# Substitutions in an antibody Fv against an ACT domain-containing protein

The target, an ACT domain-containing protein: MPGIKNLTRLLKEMNPIVAKEEYVFCTLAENEIDWLKLKPLMIFKEKEGLTLILEKKVAEANSLAYSGVWSWITLAVHSDLEAVGFLAKITNQLAAAGISVNVVSAYYHDHLFVPAHLITKAKQILEELSKS

The starting Fv, with VH and VL each numbered sequentially: VH: QVQLVQSGAEVKKPGASVKVSCKASGYTFVNFFIHWVRQAPGQGLEWMGYINPNNSETKYNEKFKGKATMTSDTSASTAYMELSSLRSDDTAVYYCARALGLRSPTLAYWGQGTTVTVSS VL: DIVMTQSPSTLSASVGDRVTITCKASQSVPRPLAWYQQKPGKAPKLLISDADKLQSGVPSRFSGSGSGTEFTLTISSLQPDDFATYFCQQYRLIPSTFGQGTKLEIK

A model of the two together, with the target as the first chain:
């Protein structure tokens, strides 16, 4: 298949970087609070409201409810066309290990959010993929 | 299937303590918070707080700080809530509950409840 | 704390009736609002999340609406199984809070 060779190089060069902070998902109405002052890592407009990814400490300081705690991983490698096949391989391996993942495919990099208590296991899986 | 099974009813005297257990099955215990909810006789529901079983972090409703202590035992897939210095107005049914999913704190899965009766 | 106030406190109705239960929040809760059904001696059962999202396995005669400070639960045609107490819950802010309940009784 075209792209398998490029996939191997993308996996070898993915270079996952784990942020030290913990993150949560919150929902707010667009007009409800000055959400820009929360300095969200991500904003997504849904029919139901705004989805925000916030540092856990920011959500707690504002008494915002959340259900789970996530770790942020940046994949530092760069490739426009191989990103789709690349993310599919990564998410399949994480899913096979029982690890929930949320993906943000941003302008410069792909980003993963995994449950914070599974970050060590997730890192091991990504490192193993990089060696193959 | 997700199931939460609580310990049996307790009758206590004022000043005593009680520890209610909530054994979880049908899912990976450490992945979800366990919430506790109180219902006094003939009254509504009160959210007491939660525990994150993967790191033992807790969040308490201020009303119950100092009254309730939430813990968990990950090897037994069991959450606990201890009530100290019991008074007659601590008489209630106590529920454990788990959220629907990792993003929504809506309480989809409930234990059967534990009746705690405090009488002199 | 966000105070949730339900009305009416008690509602008498007959099988086949359409009923509406209202929940008012003391401050804005855009959509993180749930409805529960509770029968005597039983744990609450989640009916609706996020103001209007019907849970799997809940009959379609149940519906939710509203946003901000005012929310309604509607049962379009009461069945015998629907006589119970109903609670709303906001889960936008900690502490999460419940309404005081609405007891739906057979007339």
């Amino acid at each position: 298949m075209p792209g398998i060779k490029n996939l191997t190089r993308l996996l070898k060069e993915m270079n996952p970087i784990v942020a030290k902070e913990e993150y949560v998902f919150c929902t707010l109405a667009e007009n409800e609070i000055d959400w820009l002052k929360l300095k969200p890592l991500m904003i997504f407009k849904e029919k139901e409201g705004l989805t925000l990814i916030l540092e856990k400490k920011v959500a707690e300081a504002n008494s915002l409810a959340y259900s789970g705690v996530w770790s942020w991983i940046t994949l530092a490698v760069h490739s426009d066309l191989e990103a789709v096949g690349f993310l599919a391989k990564i998410t399949n391996q994480l899913a096979a290990a029982g690890i929930s993942v949320n993906v943000v495919s941003a302008y410069y990099h792909d980003h993963l959010f995994v449950p914070a208590h599974l970050i060590t296991k997730a890192k091991q899986i990504l490192e193993e993929l990089s060696k193959s | 299937q997700v199931q939460l099974v609580q310990s049996g009813a307790e009758v206590k005297k004022p000043g005593a303590s009680v520890k209610v257990s909530c054994k979880a099955s049908g899912y990976t215990f450490v992945n979800f918070f366990i919430h506790w909810v109180r219902q006094a006789p003939g009254q509504g529901l009160e959210w007491m707080g939660y525990i994150n079983p993967n790191n033992s972090e807790t969040k308490y409703n201020e009303k119950f700080k100092g009254k309730a202590t939430m813990t968990s035992d990950t090897s037994a897939s069991t959450a606990y809530m201890e009530l100290s210095s019991l008074r007659s107005d601590d008489t209630a049914v106590y529920y454990c509950a788990r959220a629907l999913g990792l993003r929504s704190p809506t309480l989809a899965y409930w234990g059967q409840g534990t009746t705690v009766t405090v009488s002199s | 704390d966000i105070v949730m106030t339900q009305s009416p406190s008690t509602l008498s109705a007959s099988v086949g009736d359409r009923v509406t239960i209202t929940c008012k929040a003391s401050q804005s809760v855009p959509r993180p609002l749930a409805w529960y059904q509770q029968k005597p001696g039983k744990a609450p059962k989640l009916l609706i999340s996020d103001a209007d999202k019907l849970q799997s396995g809940v009959p379609s005669r149940f519906s939710g609406s509203g946003s901000g400070t005012e929310f309604t639960l509607t049962i379009s045609s009461l069945q015998p199984d629907d006589f119970a107490t109903y609670f709303c819950q906001q889960y936008r802010l900690i502490p999460s809070t419940f309404g005081q309940g609405t007891k739906l009784e057979i007339k």

All structures and binding changes described here were predicted by computation, and none was checked by measurement.

## VL Arg31→Tyr

Predicted binding was weaker with VL Arg31→Tyr than with the starting design, which remained the reference. In CDR-L1, the arginine had rested against target Glu48, placing a positive side chain beside a negative one. Tyrosine is neutral and has a rigid ring, so it may have been a poorer partner for that acidic loop. The mutant could not be placed reliably on the target, however, leaving the tyrosine's contacts unknown.

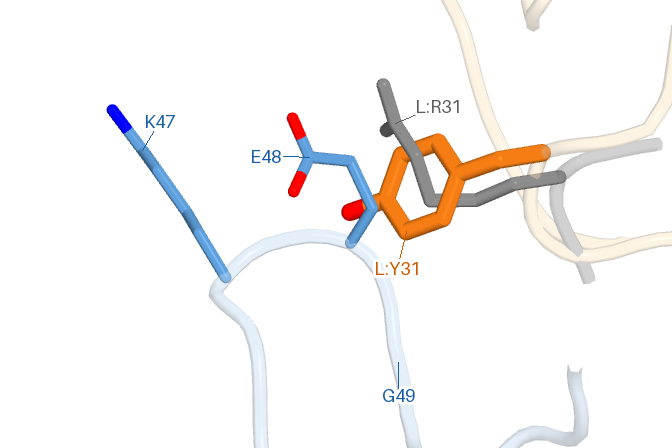
VL Arg31→Tyr beside target Lys47, Glu48 and Gly49, with the old side chain in gray, the new one in orange and target residues in blue. In every panel, a dashed line is a polar contact in that particular model; a bond that most other predictions lack is treated as absent in the text.

## VH Val30→Leu

VH Val30→Leu was expected to help binding, and this mutant became the reference. Both valine and leucine at this CDR-H1 position lay against target His117. Leucine is one carbon larger and branches farther from the backbone, which may have let it fit the histidine ring more comfortably. Nearby, VH Phe33 gained a contact with target Val69, so part of the benefit could have come from a small adjustment of the loop.

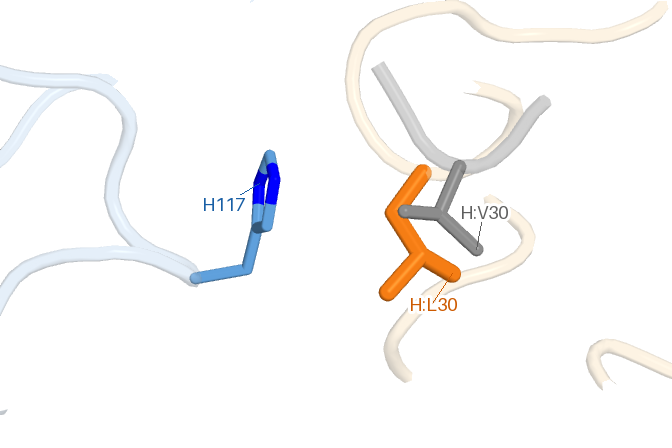
VH Val30→Leu with target His117.

## VL Ser96→Phe

With VL Ser96→Phe, predicted binding was stronger, and the substitution was carried forward alongside VH Leu30. The small, polar serine in CDR-L3 had made no consistent contact with the target, whereas phenylalanine reached target Ala65. Covering an alanine methyl group with an aromatic ring buries nonpolar surface, a plausible source of the gain. Elsewhere, VH Pro105 also came into contact with target Ala65, while VH Phe33 lost touch with target Ser67.

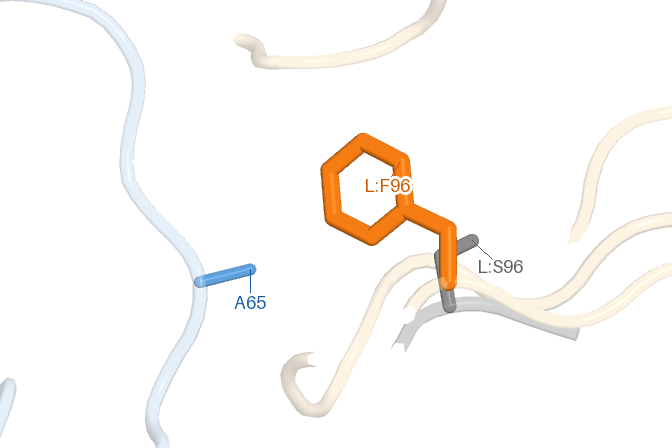
VL Ser96→Phe with target Ala65.

## VL Arg92→Gln

The VL Arg92→Gln mutant was predicted to bind far more weakly than the reference and was dropped. This CDR-L3 arginine had formed a hydrogen bond from its backbone to that of target Ala65. Glutamine could in principle do the same, so that bond alone does not explain the loss, and the mutant gave no dependable model to inspect. In the starting design, though, VL Arg92 had also formed a salt bridge with target Glu32, suggesting that its positive charge mattered.

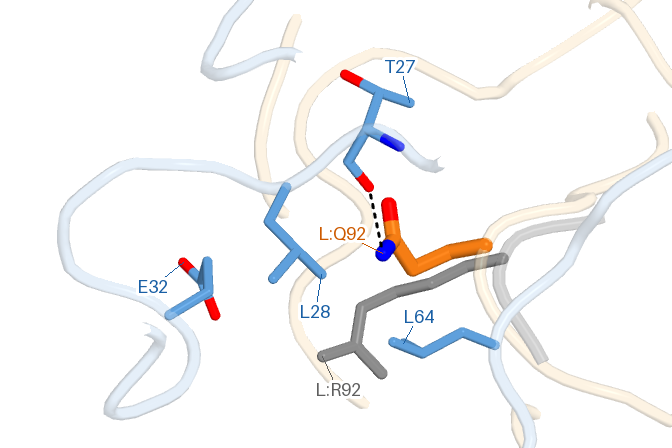
VL Arg92→Gln among target Thr27, Leu28, Glu32 and Leu64.

## VH Ala99→Pro / VL Pro30→Ile

Together, VH Ala99→Pro / VL Pro30→Ile were expected to hurt binding badly, and neither was kept. VH position 99, in CDR-H3, only grazed target Ser67 as either alanine or proline. In CDR-L1, VL Pro30 had sat against target Ala29 and Glu32, while the isoleucine met Leu28 and Ala29. VH Pro105 also lost its contact with target Ala65.

Proline restricts the backbone, so adding one to a loop and removing one from another could have disturbed both. The pair did not reveal which change cost more.

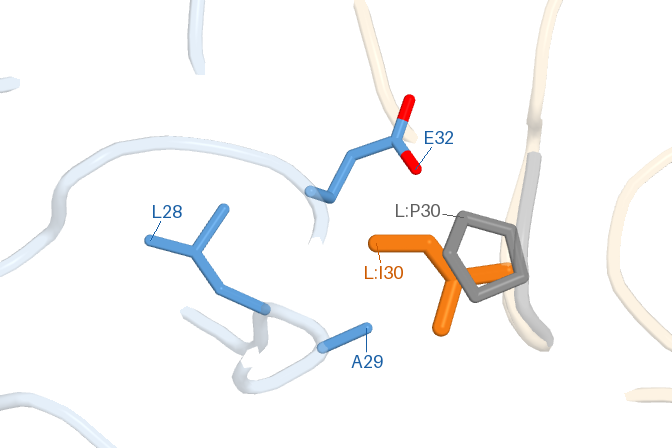
VL Pro30→Ile beside target Leu28, Ala29 and Glu32.

## VH Phe33→Val / VH Asn52→Ile

Predicted binding was much weaker for VH Phe33→Val / VH Asn52→Ile, leaving the reference unchanged. The CDR-H1 phenylalanine had leaned on target Tyr66 and Val69, but the smaller valine only brushed Ser67. In CDR-H2, asparagine had scarcely reached target Val69, and isoleucine now pressed against it. The mutant thus traded one set of nonpolar contacts for another. The loss could have come from removing the ring, from giving up the polar asparagine, or from fitting branched side chains into these loops.

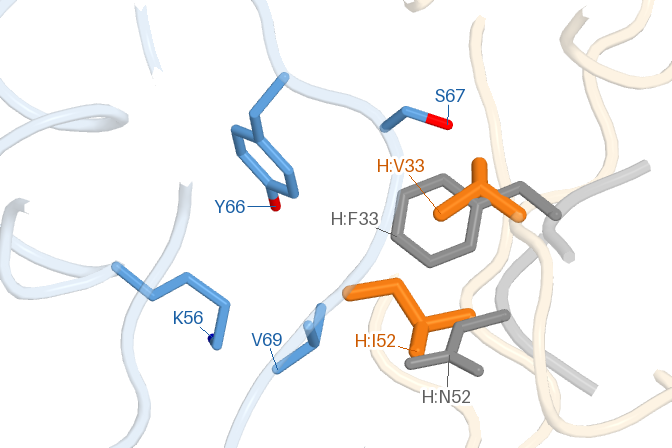
VH Phe33→Val / VH Asn52→Ile with target Lys56, Tyr66, Ser67 and Val69.

## VH Glu57→Trp / VL Pro32→Tyr

VH Glu57→Trp / VL Pro32→Tyr greatly weakened predicted binding and was set aside. The CDR-H2 glutamate had formed a salt bridge with target Lys56, although it also lay near the like charge of target Glu60. The CDR-L1 proline had made only glancing contact with target Thr27.

No trustworthy arrangement of the mutant complex emerged. Tryptophan would relieve any repulsion but forfeit the salt bridge, and either large aromatic side chain might have crowded the interface.

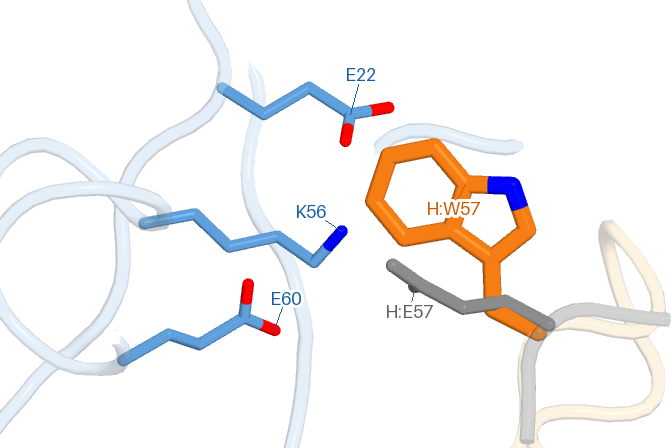
VH Glu57→Trp, with the mutant overlaid on the reference's pose, near target Glu22, Lys56 and Glu60.

## VL Lys53→Asp / VL Leu93→Ile

The mutant carrying VL Lys53→Asp / VL Leu93→Ile had far weaker predicted binding, so the reference stood. The lysine, in CDR-L2, had lain along target Glu48 and formed a salt bridge with it, while the CDR-L3 leucine had touched target Leu64.

The mutant's position on the target was uncertain. Reversing a charge next to a glutamate is a likely penalty, since it replaces attraction with repulsion. Still, isoleucine differs from leucine in shape and may have contributed too.

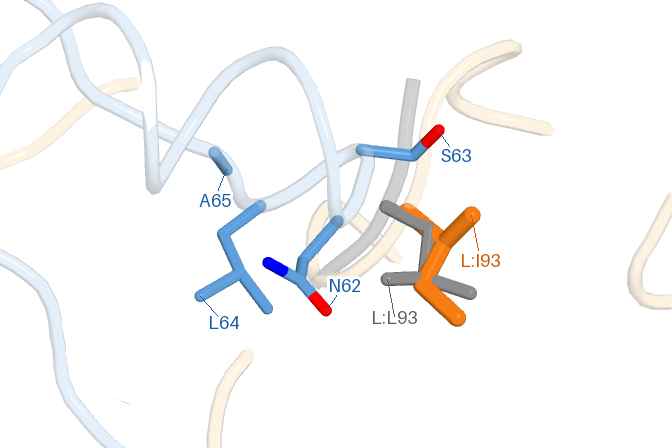
VL Leu93→Ile alongside target Asn62, Ser63, Leu64 and Ala65.

## VH Phe33→Ser

VH Phe33→Ser left predicted binding about the same, and the reference kept its phenylalanine. The ring's contacts with target Tyr66 and Val69 disappeared, and serine made no lasting ones in their place. Those contacts apparently contributed little on balance, a reminder that touching the target does not make a residue essential. Losing the ring was therefore unlikely to be the whole explanation for the earlier VH Phe33→Val / VH Asn52→Ile result.

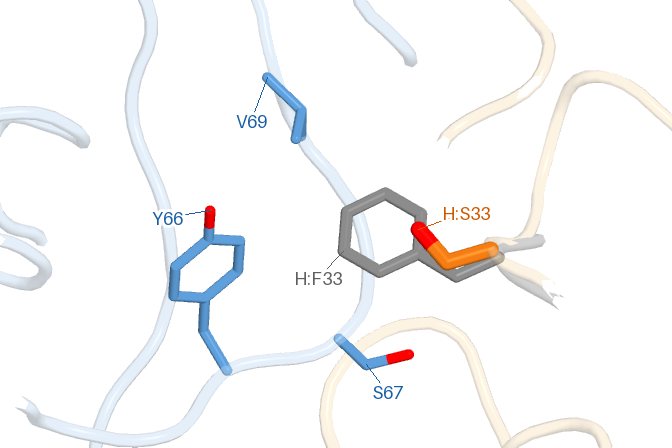
VH Phe33→Ser with target Tyr66, Ser67 and Val69.

## VH Glu57→Asp / VH Leu102→Arg

Binding was predicted to be far weaker with VH Glu57→Asp / VH Leu102→Arg, and the pair was discarded. Aspartate preserved the salt bridge to target Lys56. In CDR-H3, arginine retained both leucine's main-chain hydrogen bond with target Gly68 and its contact with target Trp70. VH Phe33 regained target Ser67, while VH Pro105 lost target Ala65.

Such similar contacts do not account for so large a drop. Possibly a charged side chain was costly to shield from water beside the tryptophan, or the shorter aspartate made a more strained salt bridge.

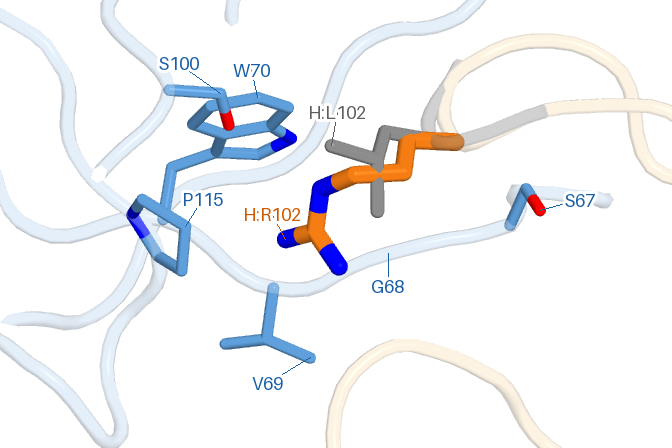
VH Leu102→Arg among target Ser67, Gly68, Val69, Trp70, Ser100 and Pro115.

## VH Leu102→Asn / VL Ile94→Leu

VH Leu102→Asn / VL Ile94→Leu was expected to hurt binding and was not carried forward. The asparagine still bonded to target Gly68 through its backbone and still met Trp70. In CDR-L3, leucine likewise kept isoleucine's backbone bond with target Ser63 and its contact with Ala65. VH Phe33 added a contact with target Ser67.

Again the contacts offered little explanation. Asparagine, like arginine, is much more polar than leucine, hinting that target Trp70 preferred a nonpolar neighbor, but both mutants included a second substitution.

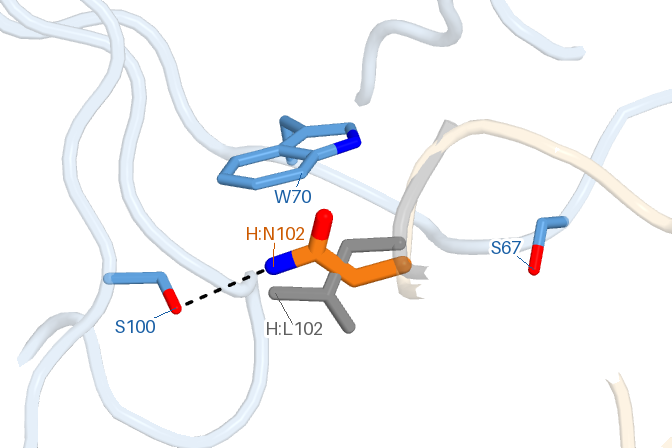
VH Leu102→Asn with target Ser67, Trp70 and Ser100.

## VH Ser104→Thr / VL Ile94→Asn

Combining VH Ser104→Thr / VL Ile94→Asn made predicted binding much weaker, and neither substitution was retained. In the reference, the CDR-H3 serine only skimmed target Ser67, while the isoleucine covered target Ala65 and shared a backbone hydrogen bond with Ser63. The mutant complex was too uncertain to interpret. A polar asparagine may have suited the alanine's methyl group poorly, though threonine's extra bulk could also have interfered.

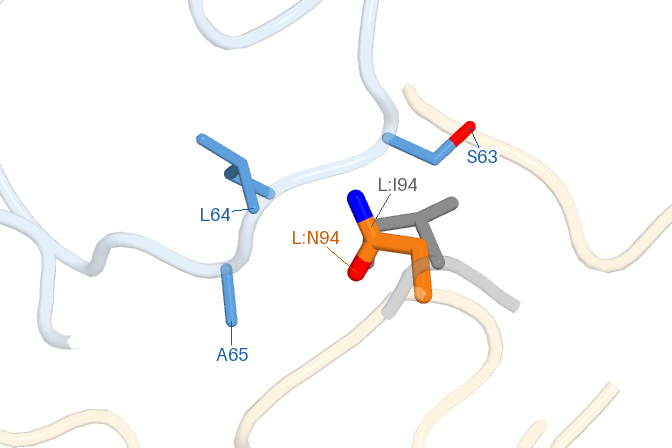
VL Ile94→Asn beside target Ser63, Leu64 and Ala65.

## VH Asn31→Ser / VL Arg92→Leu

For VH Asn31→Ser / VL Arg92→Leu, the prediction was far weaker binding, so the reference stayed in place. The CDR-H1 asparagine had hydrogen-bonded to target His117, and the arginine's backbone had paired with that of target Ala65. No reliable model showed what replaced these bonds. Serine may have been too short to reach the histidine. The result also echoed VL Arg92→Gln, consistent with a need for arginine that neither a neutral polar nor a nonpolar side chain met.

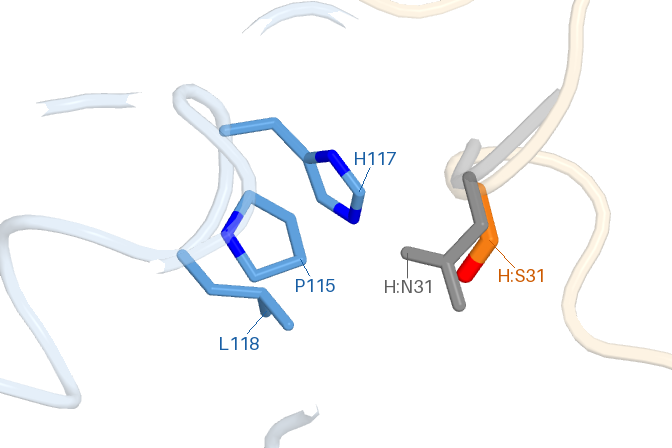
VH Asn31→Ser, with the mutant overlaid on the reference's pose, near target Pro115, His117 and Leu118.

## VH Asn31→Asp / VH Ser104→Asn

Predicted binding was stronger for VH Asn31→Asp / VH Ser104→Asn, and both substitutions entered the reference. Aspartate maintained the hydrogen bond to target His117, and the new asparagine, like serine, stayed at the edge of contact with target Ser67. VH Pro105 lost its contact with target Ala65.

No added contact explained the improvement. Aspartate has about the same reach as asparagine, and its negative charge could make it a better partner for histidine, especially a protonated one. That remains an inference, because neither substitution was tried alone.

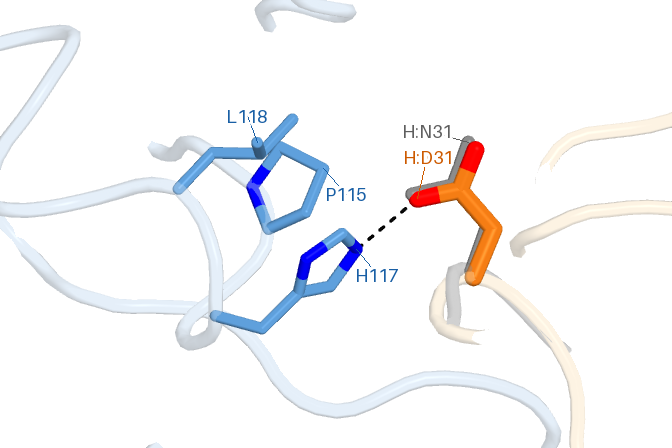
VH Asn31→Asp with target Pro115, His117 and Leu118.

## VH Asn54→Ala / VH Leu102→Met

The VH Asn54→Ala / VH Leu102→Met mutant was predicted to bind more strongly and took over as the reference. In CDR-H2, alanine lay against target His117 as asparagine had. Methionine kept the backbone bond to target Gly68 and the contact with Trp70, and also reached target Pro115.

A long, flexible, nonpolar side chain seems well suited to spanning those rings, which would fit the poorer results with arginine and asparagine there. The alanine may nevertheless deserve some or all of the credit.

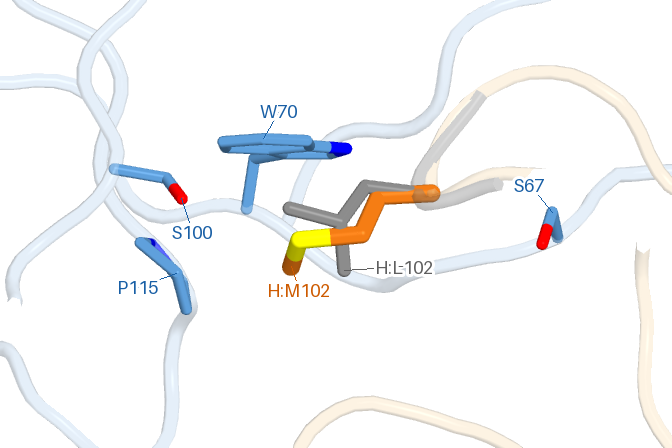
VH Leu102→Met among target Ser67, Trp70, Ser100 and Pro115.

## VH Asp31→Lys / VL Leu93→His

VH Asp31→Lys / VL Leu93→His was expected to hurt binding severely and was left behind. The aspartate had hydrogen-bonded to target His117, and the leucine had nestled against target Leu64. How the mutant would sit on the target was unresolved. Lysine reverses the charge and cannot accept a hydrogen bond as aspartate does, while histidine brings a polar ring to a nonpolar contact. Either could have caused the loss.

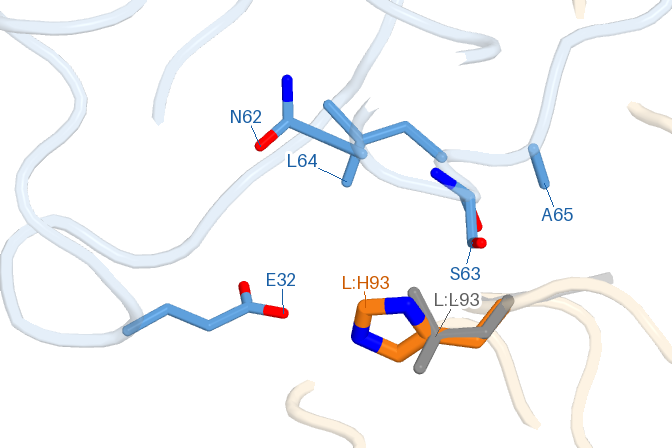
VL Leu93→His near target Glu32, Asn62, Ser63, Leu64 and Ala65.

## VL Ser28→Ala

With VL Ser28→Ala, predicted binding was essentially unchanged, and serine stayed in the reference. Both side chains made only marginal contact with target Glu32 from CDR-L1, so the hydroxyl group was probably doing little for the interface. A hydrogen bond appeared between the backbone of VH Leu30 and target His117, but brought no evident benefit.

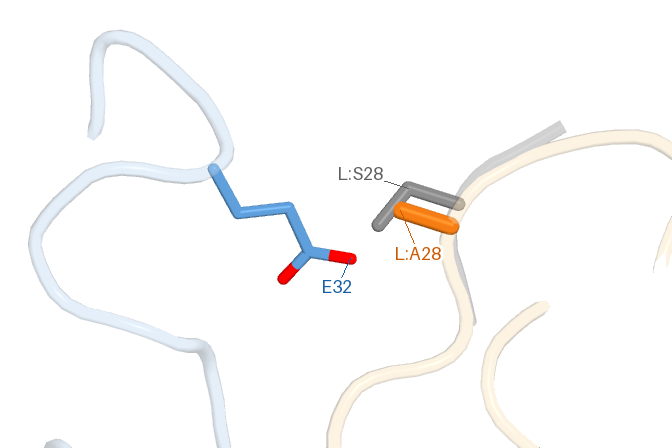
VL Ser28→Ala with target Glu32.

## The resulting design

The best design of the series carried VH Val30→Leu / Asn31→Asp / Asn54→Ala / Leu102→Met / Ser104→Asn together with VL Ser96→Phe. Its predicted binding was far stronger than that of the starting Fv, and its interface was modelled with confidence.

Its sequence: VH: QVQLVQSGAEVKKPGASVKVSCKASGYTFLDFFIHWVRQAPGQGLEWMGYINPANSETKYNEKFKGKATMTSDTSASTAYMELSSLRSDDTAVYYCARALGMRNPTLAYWGQGTTVTVSS VL: DIVMTQSPSTLSASVGDRVTITCKASQSVPRPLAWYQQKPGKAPKLLISDADKLQSGVPSRFSGSGSGTEFTLTISSLQPDDFATYFCQQYRLIPFTFGQGTKLEIK

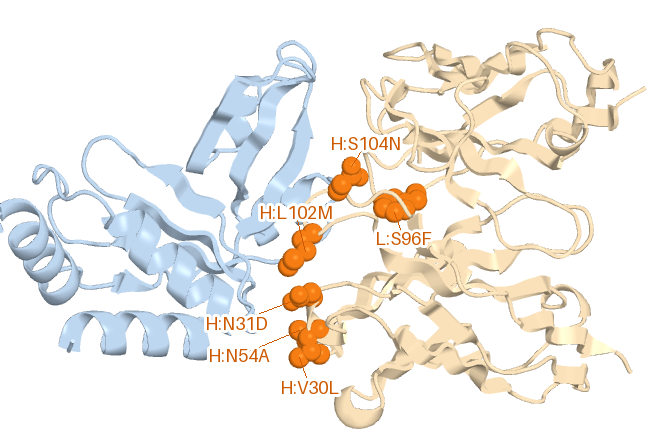
The whole final complex, with the target in pale blue, the Fv in pale orange and side chains that differ from the start as orange spheres.

## What this target wants from a binder

The predictions favored a binder that followed the target loop from Ser63 to Gly68, with backbone hydrogen bonds from VL Arg92, VL Ile94, VH Gly101 and VH Met102. Around these they favored nonpolar side chains: VL Leu93 against target Leu64, VL Ile94 and Phe96 against target Ala65, and VH Met102 against target Trp70 and Pro115. Of these nonpolar choices, only VL Phe96 was tested alone. VH Arg103 contacted target Phe25 and Asn102 but was never varied.

Around target His117, the preferred set was leucine at VH 30, a hydrogen-bond-accepting aspartate at VH 31 and a small alanine at VH 54, the latter two supported only by paired substitutions. The predictions also favored keeping complementary charges, with VL Arg31 and Lys53 near target Glu48, VL Arg92 near target Glu32, and VH Glu57 near target Lys56.

The clearest thing to avoid, by these predictions, was replacing VL Arg31 or Arg92. Paired substitutions also argued against charge reversals at VH 31 or VL 53, polar side chains at VH 102, VL 93 or VL 94, and adding or removing loop prolines. By contrast, VH 33 accepted serine and VL 28 accepted alanine with little predicted effect.